Tuning a nanobody against a Myxococcota carrier domain

The target is a carrier domain-containing protein from Myxococcota, possibly just one domain of it. Its site is a mostly helical surface with a hydrophobic middle and acidic residues around the edge.

Target sequence: MSTETQSSIRDELLTYIKTELASPNSGDLEADTNLSGVVDSTAVMEVVVWIEGKYGFDVEIDDITPDNFGSVNTLVAYIEKHRKK

Starting nanobody: QVQLVESGGGLVQAGDSLTLSCAASGRTSSVFTTGWFRQHPGKEREFVASIRLFSRKPYYADSVKGRFTISRDDVKNMVYLQMNSLKPEDTAVYYCAAEAIELEGGGFEVEKYWGQGTQVTVSS

The two are predicted to dock like this:
């Protein structure tokens, strides 16, 4: 696993969530920010769709949990674990 | 909250086709999957088919593969079960079920919703 690869995934996720999904009043989104305070359940579904399209794997319903989806950092770890190659 | 209403059940003869419909209403934008279960008299509910709403990837129980097709109409928020070559063994109450992402207790959780069921009876 590459620190630079994880950093690229993190930056893309932060940008996507910040610009497309987060409330205008959410303030500065950081990689460790609790996403449940920033995005709603519709936005989480959009994140799942974005991940599946960008990284080429199916997100399993049982994986949609706070441990995996609670922050950008946990999402990066989840994506890296499941993406192909 | 998601509400599910089934329709299209009825009495048919073996070999006939029937289409079940499931209408979803409420907070449907976070629904991840919708599917069908059935309950034979005196038995527990069993899985029939499901569809992931984004990818439209379908899944089927072995007993219905090749005869049943699940599909979705995105505009109407409808999921359909086309049942071909029906057999008396398909006689059951058919339930629509959906899994949705919900915010509970400060985190994301998956909730399952059920319809009230529709009777399908296949006579020989």
């Amino acid at each position: 696993m590459s620190t630079e690869t994880q950093s690229s995934i993190r930056d893309e996720l932060l940008t996507y969530i910040k610009t497309e999904l987060a409330s205008p009043n959410s303030g500065d989104l950081e990689a460790d920010t609790n996403l449940s305070g920033v995005v709603d359940s519709t936005a989480v579904m959009e994140v799942v769709v974005w991940i599946e399209g960008k990284y080429g794997f199916d997100v399993e319903i049982d994986d949609i949990t706070p441990d995996n989806f609670g922050s950008v950092n946990t999402l990066v770890a989840y994506i890296e674990k499941h993406r192909k190659k | 909250q998601v509400q599910l209403v089934e329709s299209g059940g009825g009495l048919v003869q073996a070999g006939d086709s029937l289409t079940l419909s499931c209408a979803a209403s409420g907070r449907t934008s976070s629904v991840f999957t919708t599917g069908w279960f059935r309950q034979h008299p005196g038995k527990e509910r069993e899985f029939v088919a499901s569809i992931r709403l984004f990818s439209r990837k379908p899944y089927y129980a072995d007993s219905v593969k090749g005869r049943f097709t699940i599909s979705r109409d995105d505009v109407k928020n409808m999921v359909y079960l086309q049942m071909n070559s029906l057999k008396p063994e398909d006689t059951a109450v058919y339930y629509c079920a959906a899994e949705a992402i919900e915010l509970e207790g400060g985190g994301f959780e998956v909730e399952k919703y059920w319809g009230q069921g529709t009777q399908v009876t296949v006579s020989s």

Numbering runs sequentially along each chain, without an antibody scheme. All structures and shifts in binding here were computed, not measured.

At the start, the binder's F32, F54, I101 and F108 covered hydrophobic target residues including V44, M45, V49 and I61, while its R52 and K57 paired with target E52 and D58. Every swap below was made on the nanobody and compared with the template, meaning the best design up to that point.

1. E109Y in CDR3 made predicted binding stronger. The glutamate had made no lasting contact, and the tyrosine only grazed target I64, though neighboring V110 now leaned on that residue. Removing a negative charge near an acidic surface may have helped. This mutant became the template.

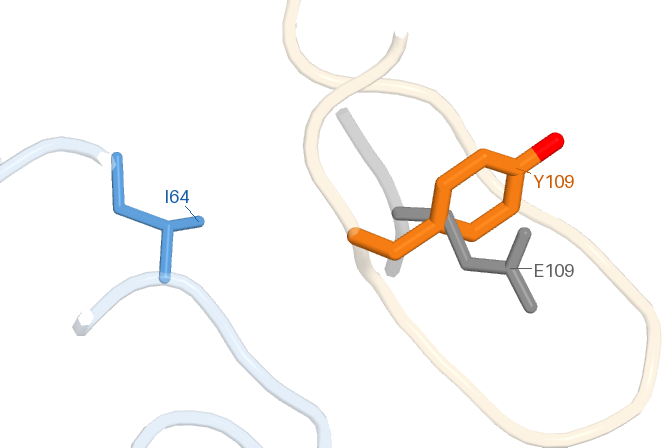
E109Y beside target I64, with the old side chain gray, the new one orange and target residues blue. Here and below, any dashes link polar atoms that lie close in one sampled model; the text follows the consensus of the predictions, so the two can differ.

2. Together, F32L (CDR1), F54L (CDR2), E104G and F108P (both CDR3) strengthened predicted binding. L32 kept target M45 and I61 but let go of V48 and I64, and L54 kept M45 and V49. G104 gained a backbone hydrogen bond to target S36. Proline exchanged the phenylalanine's broad footprint for a compact one on target V44 and F69. No swap could take sole credit, and all four were kept.

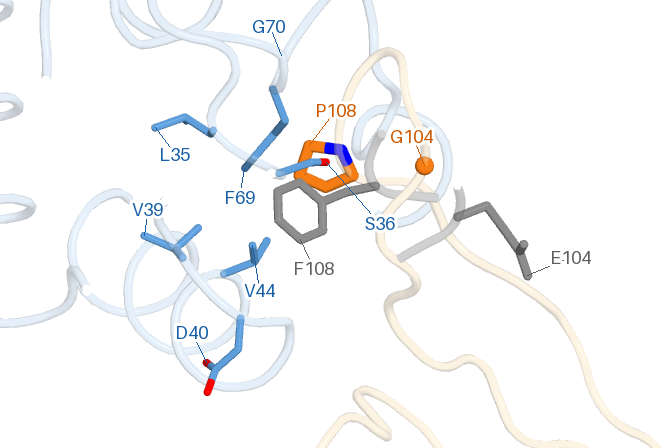
F108P and E104G, with target L35, S36, V44 and F69.

3. With V31T and T33A in CDR1 and G106R in CDR3, predicted binding was stronger again. Position 31 still only brushed target M45, and A33 drew back from target I61. R106 lay against target P66 and formed a salt bridge with D67, a plausible but unisolated source of the gain. The template took all three.

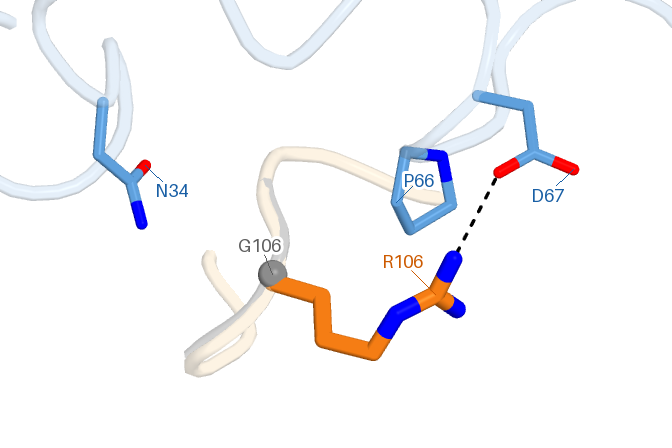
G106R, with target N34, P66 and D67.

4. The mutant combining S29E, L32F, G107Y and P108Y had weaker predicted binding. F32 regained target V48 and I64, Y107 met target P66, and Y108 hydrogen-bonded to the target backbone at L35 and V39. However, position 29 lost its backbone bond to target T42, L103 left target D40 and S41, and G104 lost target S36. The added bulk may have displaced CDR3. The template stayed.

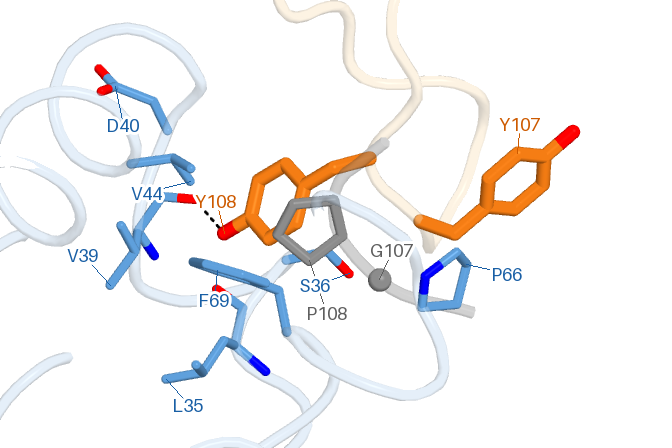
P108Y and G107Y, with target L35, V39, V44, P66 and F69.

5. I101D in CDR3 left predicted binding far weaker, and the complex could not be modelled reliably. The isoleucine had sat against target S41, V44 and M45. Burying a carboxylate on that largely nonpolar patch would probably be costly, and the swap was dropped.

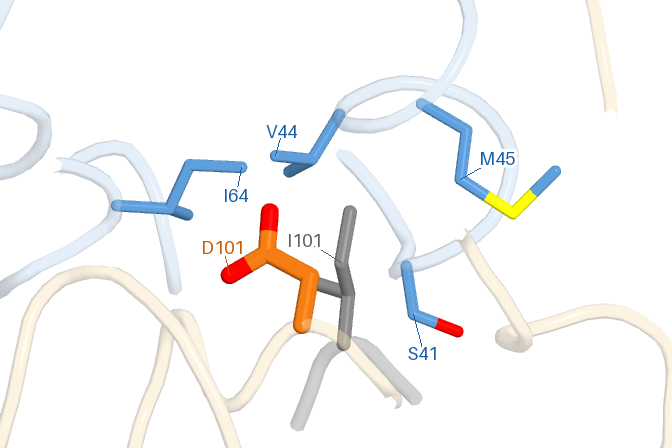
I101D laid onto the template's pose, with target S41, V44, M45 and I64.

6. S29F, T31I, R52Y and R106G jointly weakened predicted binding. The larger hydrophobic CDR1 residues hardly reached the target. In CDR2, Y52 rested on target I61 but lacked arginine's salt bridge to target E52 and hydrogen bond to the V59 backbone. G106 gave up the bridge to target D67. The lost charge pairs were the likely cause, and none of these swaps was kept.

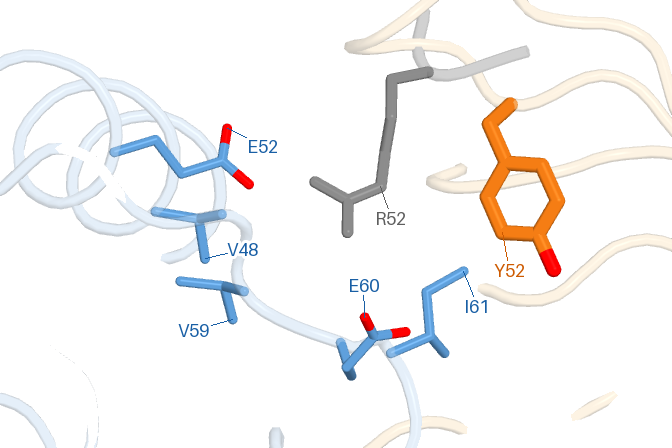
R52Y, with target E52, V59 and I61.

7. A100T in CDR3 gave stronger predicted binding and entered the template. Neither residue held a contact with the target, and adjacent I101 lost target M45, so the contacts did not explain the gain.

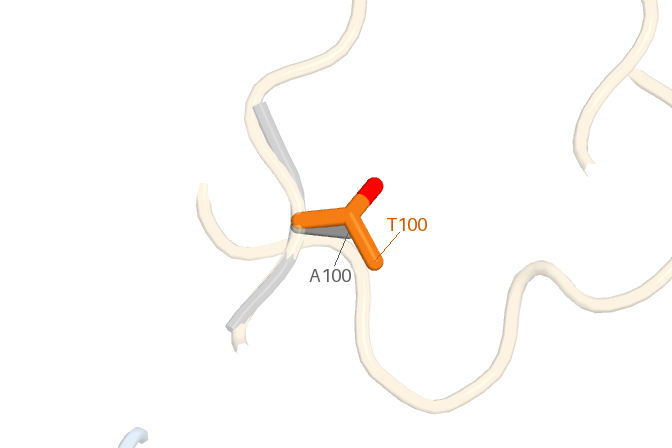
A100T, with no target residue close enough to draw.

8. After R52K, predicted binding was weaker. Lysine kept the positive charge and the contact with target I61, but lost both the E52 salt bridge and the V59 backbone bond. Charge alone was apparently insufficient, since arginine's longer, forked side chain can serve both partners at once. The template kept R52.

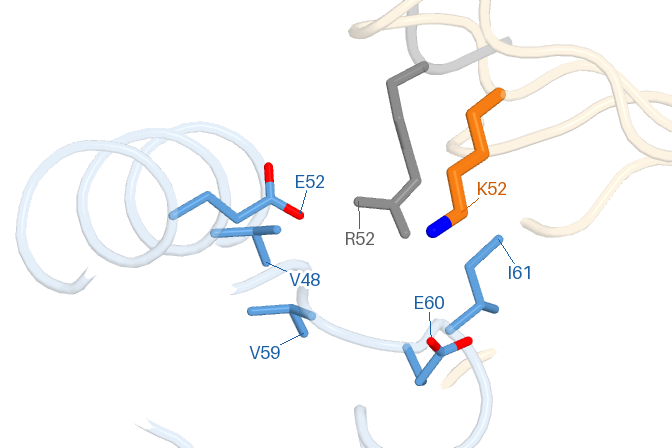
R52K, with target E52, V59 and I61.

9. Combining T31D, L54Q, Y59S and V110N made predicted binding much weaker. D31 remained marginal. Q54 held target M45 but lost E46 and V49, and S59 lost the tyrosine's contact with target D58. N110 hydrogen-bonded to the target backbone at I61 and I64 but gave up valine's nonpolar contact with I61. The new bonds probably could not repay the lost hydrophobic cover, and the set was discarded.

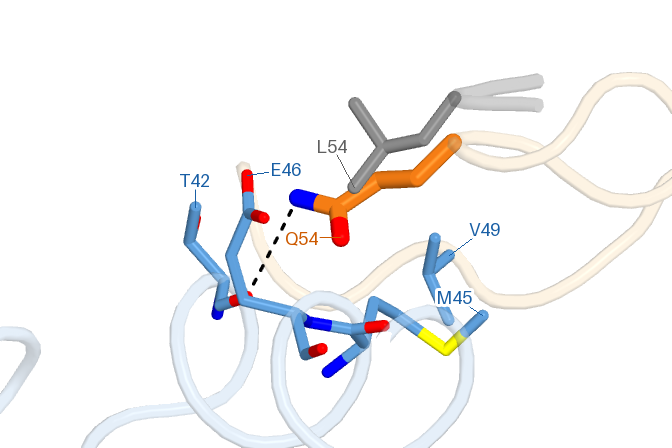
L54Q, with target M45, E46 and V49.

10. G107R in CDR3 sharply weakened predicted binding, leaving no trustworthy model of the complex. The glycine had lain close to target N34, S36, P66 and G70 with little contact. Arginine may not have fitted there, or the loop may have needed glycine's flexibility. G107 stayed.

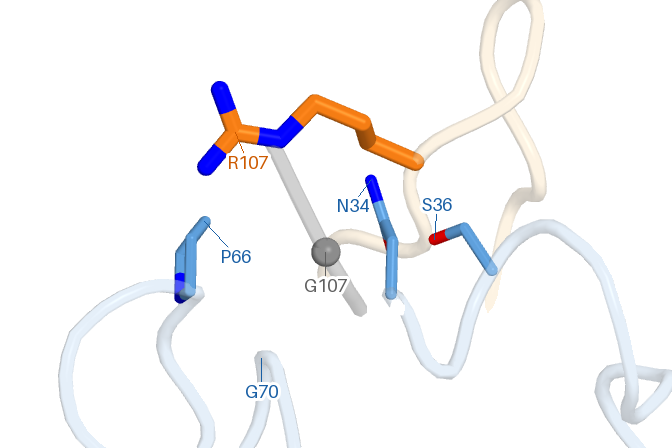
G107R laid onto the template's pose, with target N34, S36, P66 and G70.

11. R52L yielded weaker predicted binding. Leucine could not bond to target E52 or the V59 backbone and scarcely reached I61. The binder's K57 and Y59 also came away from target D58, suggesting that arginine helped seat CDR2. The template was unchanged.

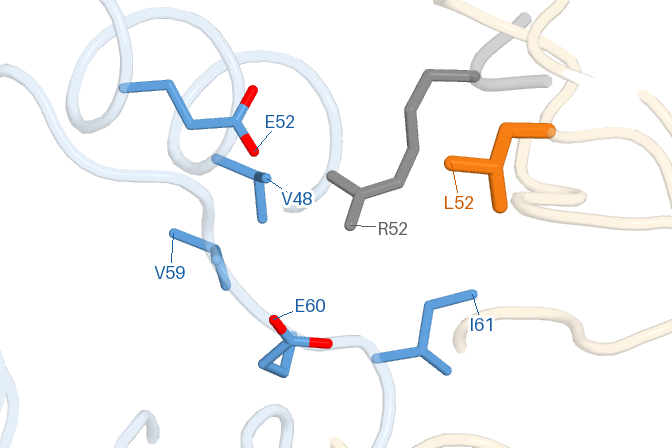
R52L, with target E52, V59 and I61.

12. For S29A, A33R and Y109R together, predicted binding was far weaker. A29 stayed peripheral, R33 pressed on target I61, and R109 touched target P66 as the tyrosine by then did. Neither arginine found a salt bridge, while the binder's L54, Y59 and I101 each lost a contact. An unpaired charge against hydrophobic I61 was one possible cause. The mutant was set aside.

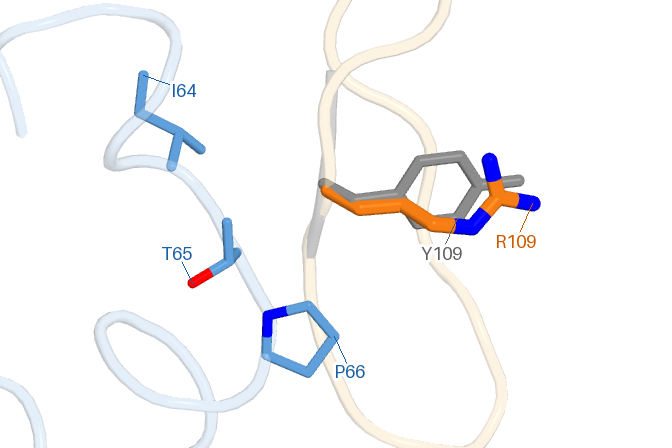
Y109R, with target I64, T65 and P66.

13. Swapping in K57Y in CDR2 weakened predicted binding. The lysine's salt bridge with target D58 disappeared, the tyrosine found no partner, and the binder's Y59 lost D58 too. This acidic edge seemed to want a positive charge, so K57 remained.

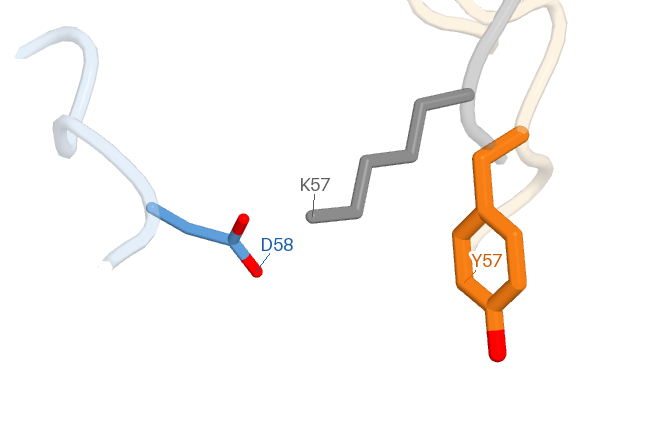
K57Y beside target D58.

14. S29D and T34M in CDR1, P58T in CDR2 and K112Y in CDR3 together brought stronger predicted binding. D29 bonded to target T42 through its backbone, and Y112 gained a hydrogen bond to target D62 where lysine had made no contact. Positions 34 and 58 stayed off the target. Elsewhere, L32 reached target V48 and V110 paired backbones with target I64. Individual contributions were unresolved, and all four joined the template.

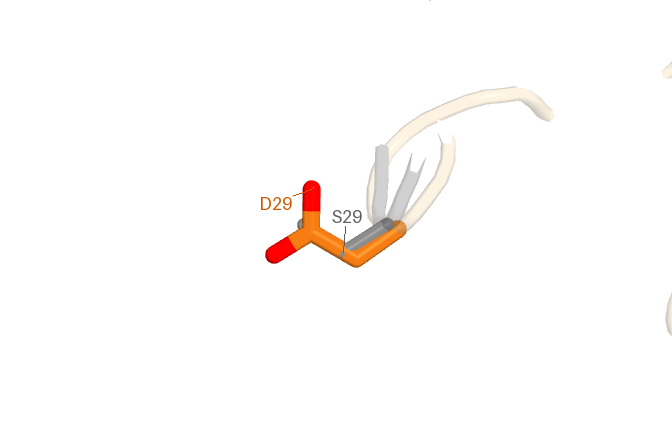
S29D, with no target residue close enough to draw.

15. Reverting with P108F made predicted binding weaker. Phenylalanine spread over target S36, V39, D40, S41 and V44 but lost F69. As in the P108Y mutant, L103 left target D40 and G104 lost its bond to target S36. Proline probably held this loop in a better shape than an aromatic ring allowed, and it was retained.

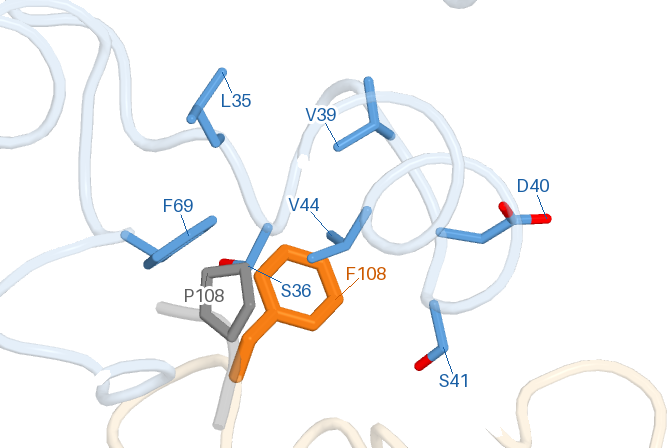
P108F, with target S36, V39, D40, S41, V44 and F69.

16. R52Y, G104N and P108D in combination gave much weaker predicted binding and no dependable complex. The old residues had engaged target E52, S36 and the V44/F69 patch, respectively. Losing the arginine and putting an acid on a hydrophobic patch could both have hurt, but the effects were not separable. The template stood.

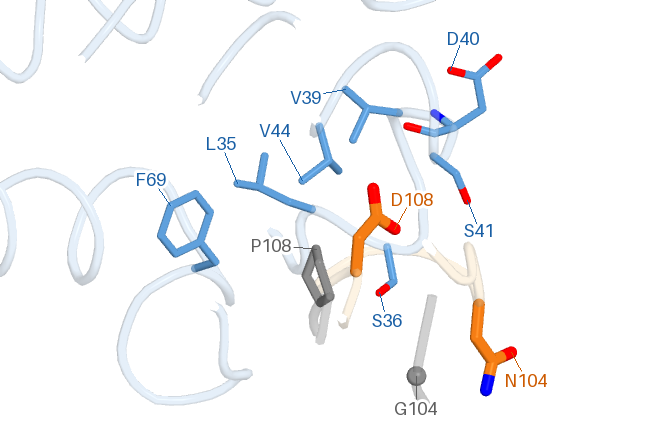
P108D and G104N laid onto the template's pose, with target S36, V44 and F69.

The best design overall was mutant 14, carrying the swaps from mutants 1, 2, 3, 7 and 14. Its interface was modelled with confidence, and its predicted binding was far stronger than the starting nanobody's.

Final sequence: QVQLVESGGGLVQAGDSLTLSCAASGRTDSTLAMGWFRQHPGKEREFVASIRLLSRKTYYADSVKGRFTISRDDVKNMVYLQMNSLKPEDTAVYYCAAETIELGGRGPYVEYYWGQGTQVTVSS

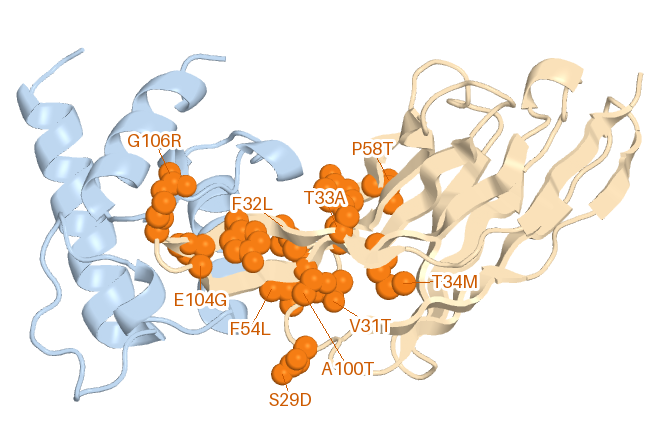
The whole final complex, with the target pale blue, the binder pale orange and side chains that differ from the start as orange spheres.

The predictions favored compact nonpolar side chains over the target's hydrophobic middle: binder I101 on V44 and I64, P108 on V44 and F69, L32 and L54 around M45, and V110 on I61 and I64. Single swaps supported I101 and P108, while the evidence for the others came from combinations.

At the acidic rim, they favored well-placed positive charges, namely binder R52 for target E52 and the V59 backbone, K57 for target D58 and, less directly tested, R106 for target D67. The best design also had glycines at binder 104 and 107, tyrosines at 109 and 112 beside target P66 and D62, and an unexplained gain from T100.

The predictions argued against charged or polar residues on the hydrophobic patch, large side chains at binder 107 or 108, and replacing R52, even with lysine. Extra contacts were no gain when the neighboring loop lost its own.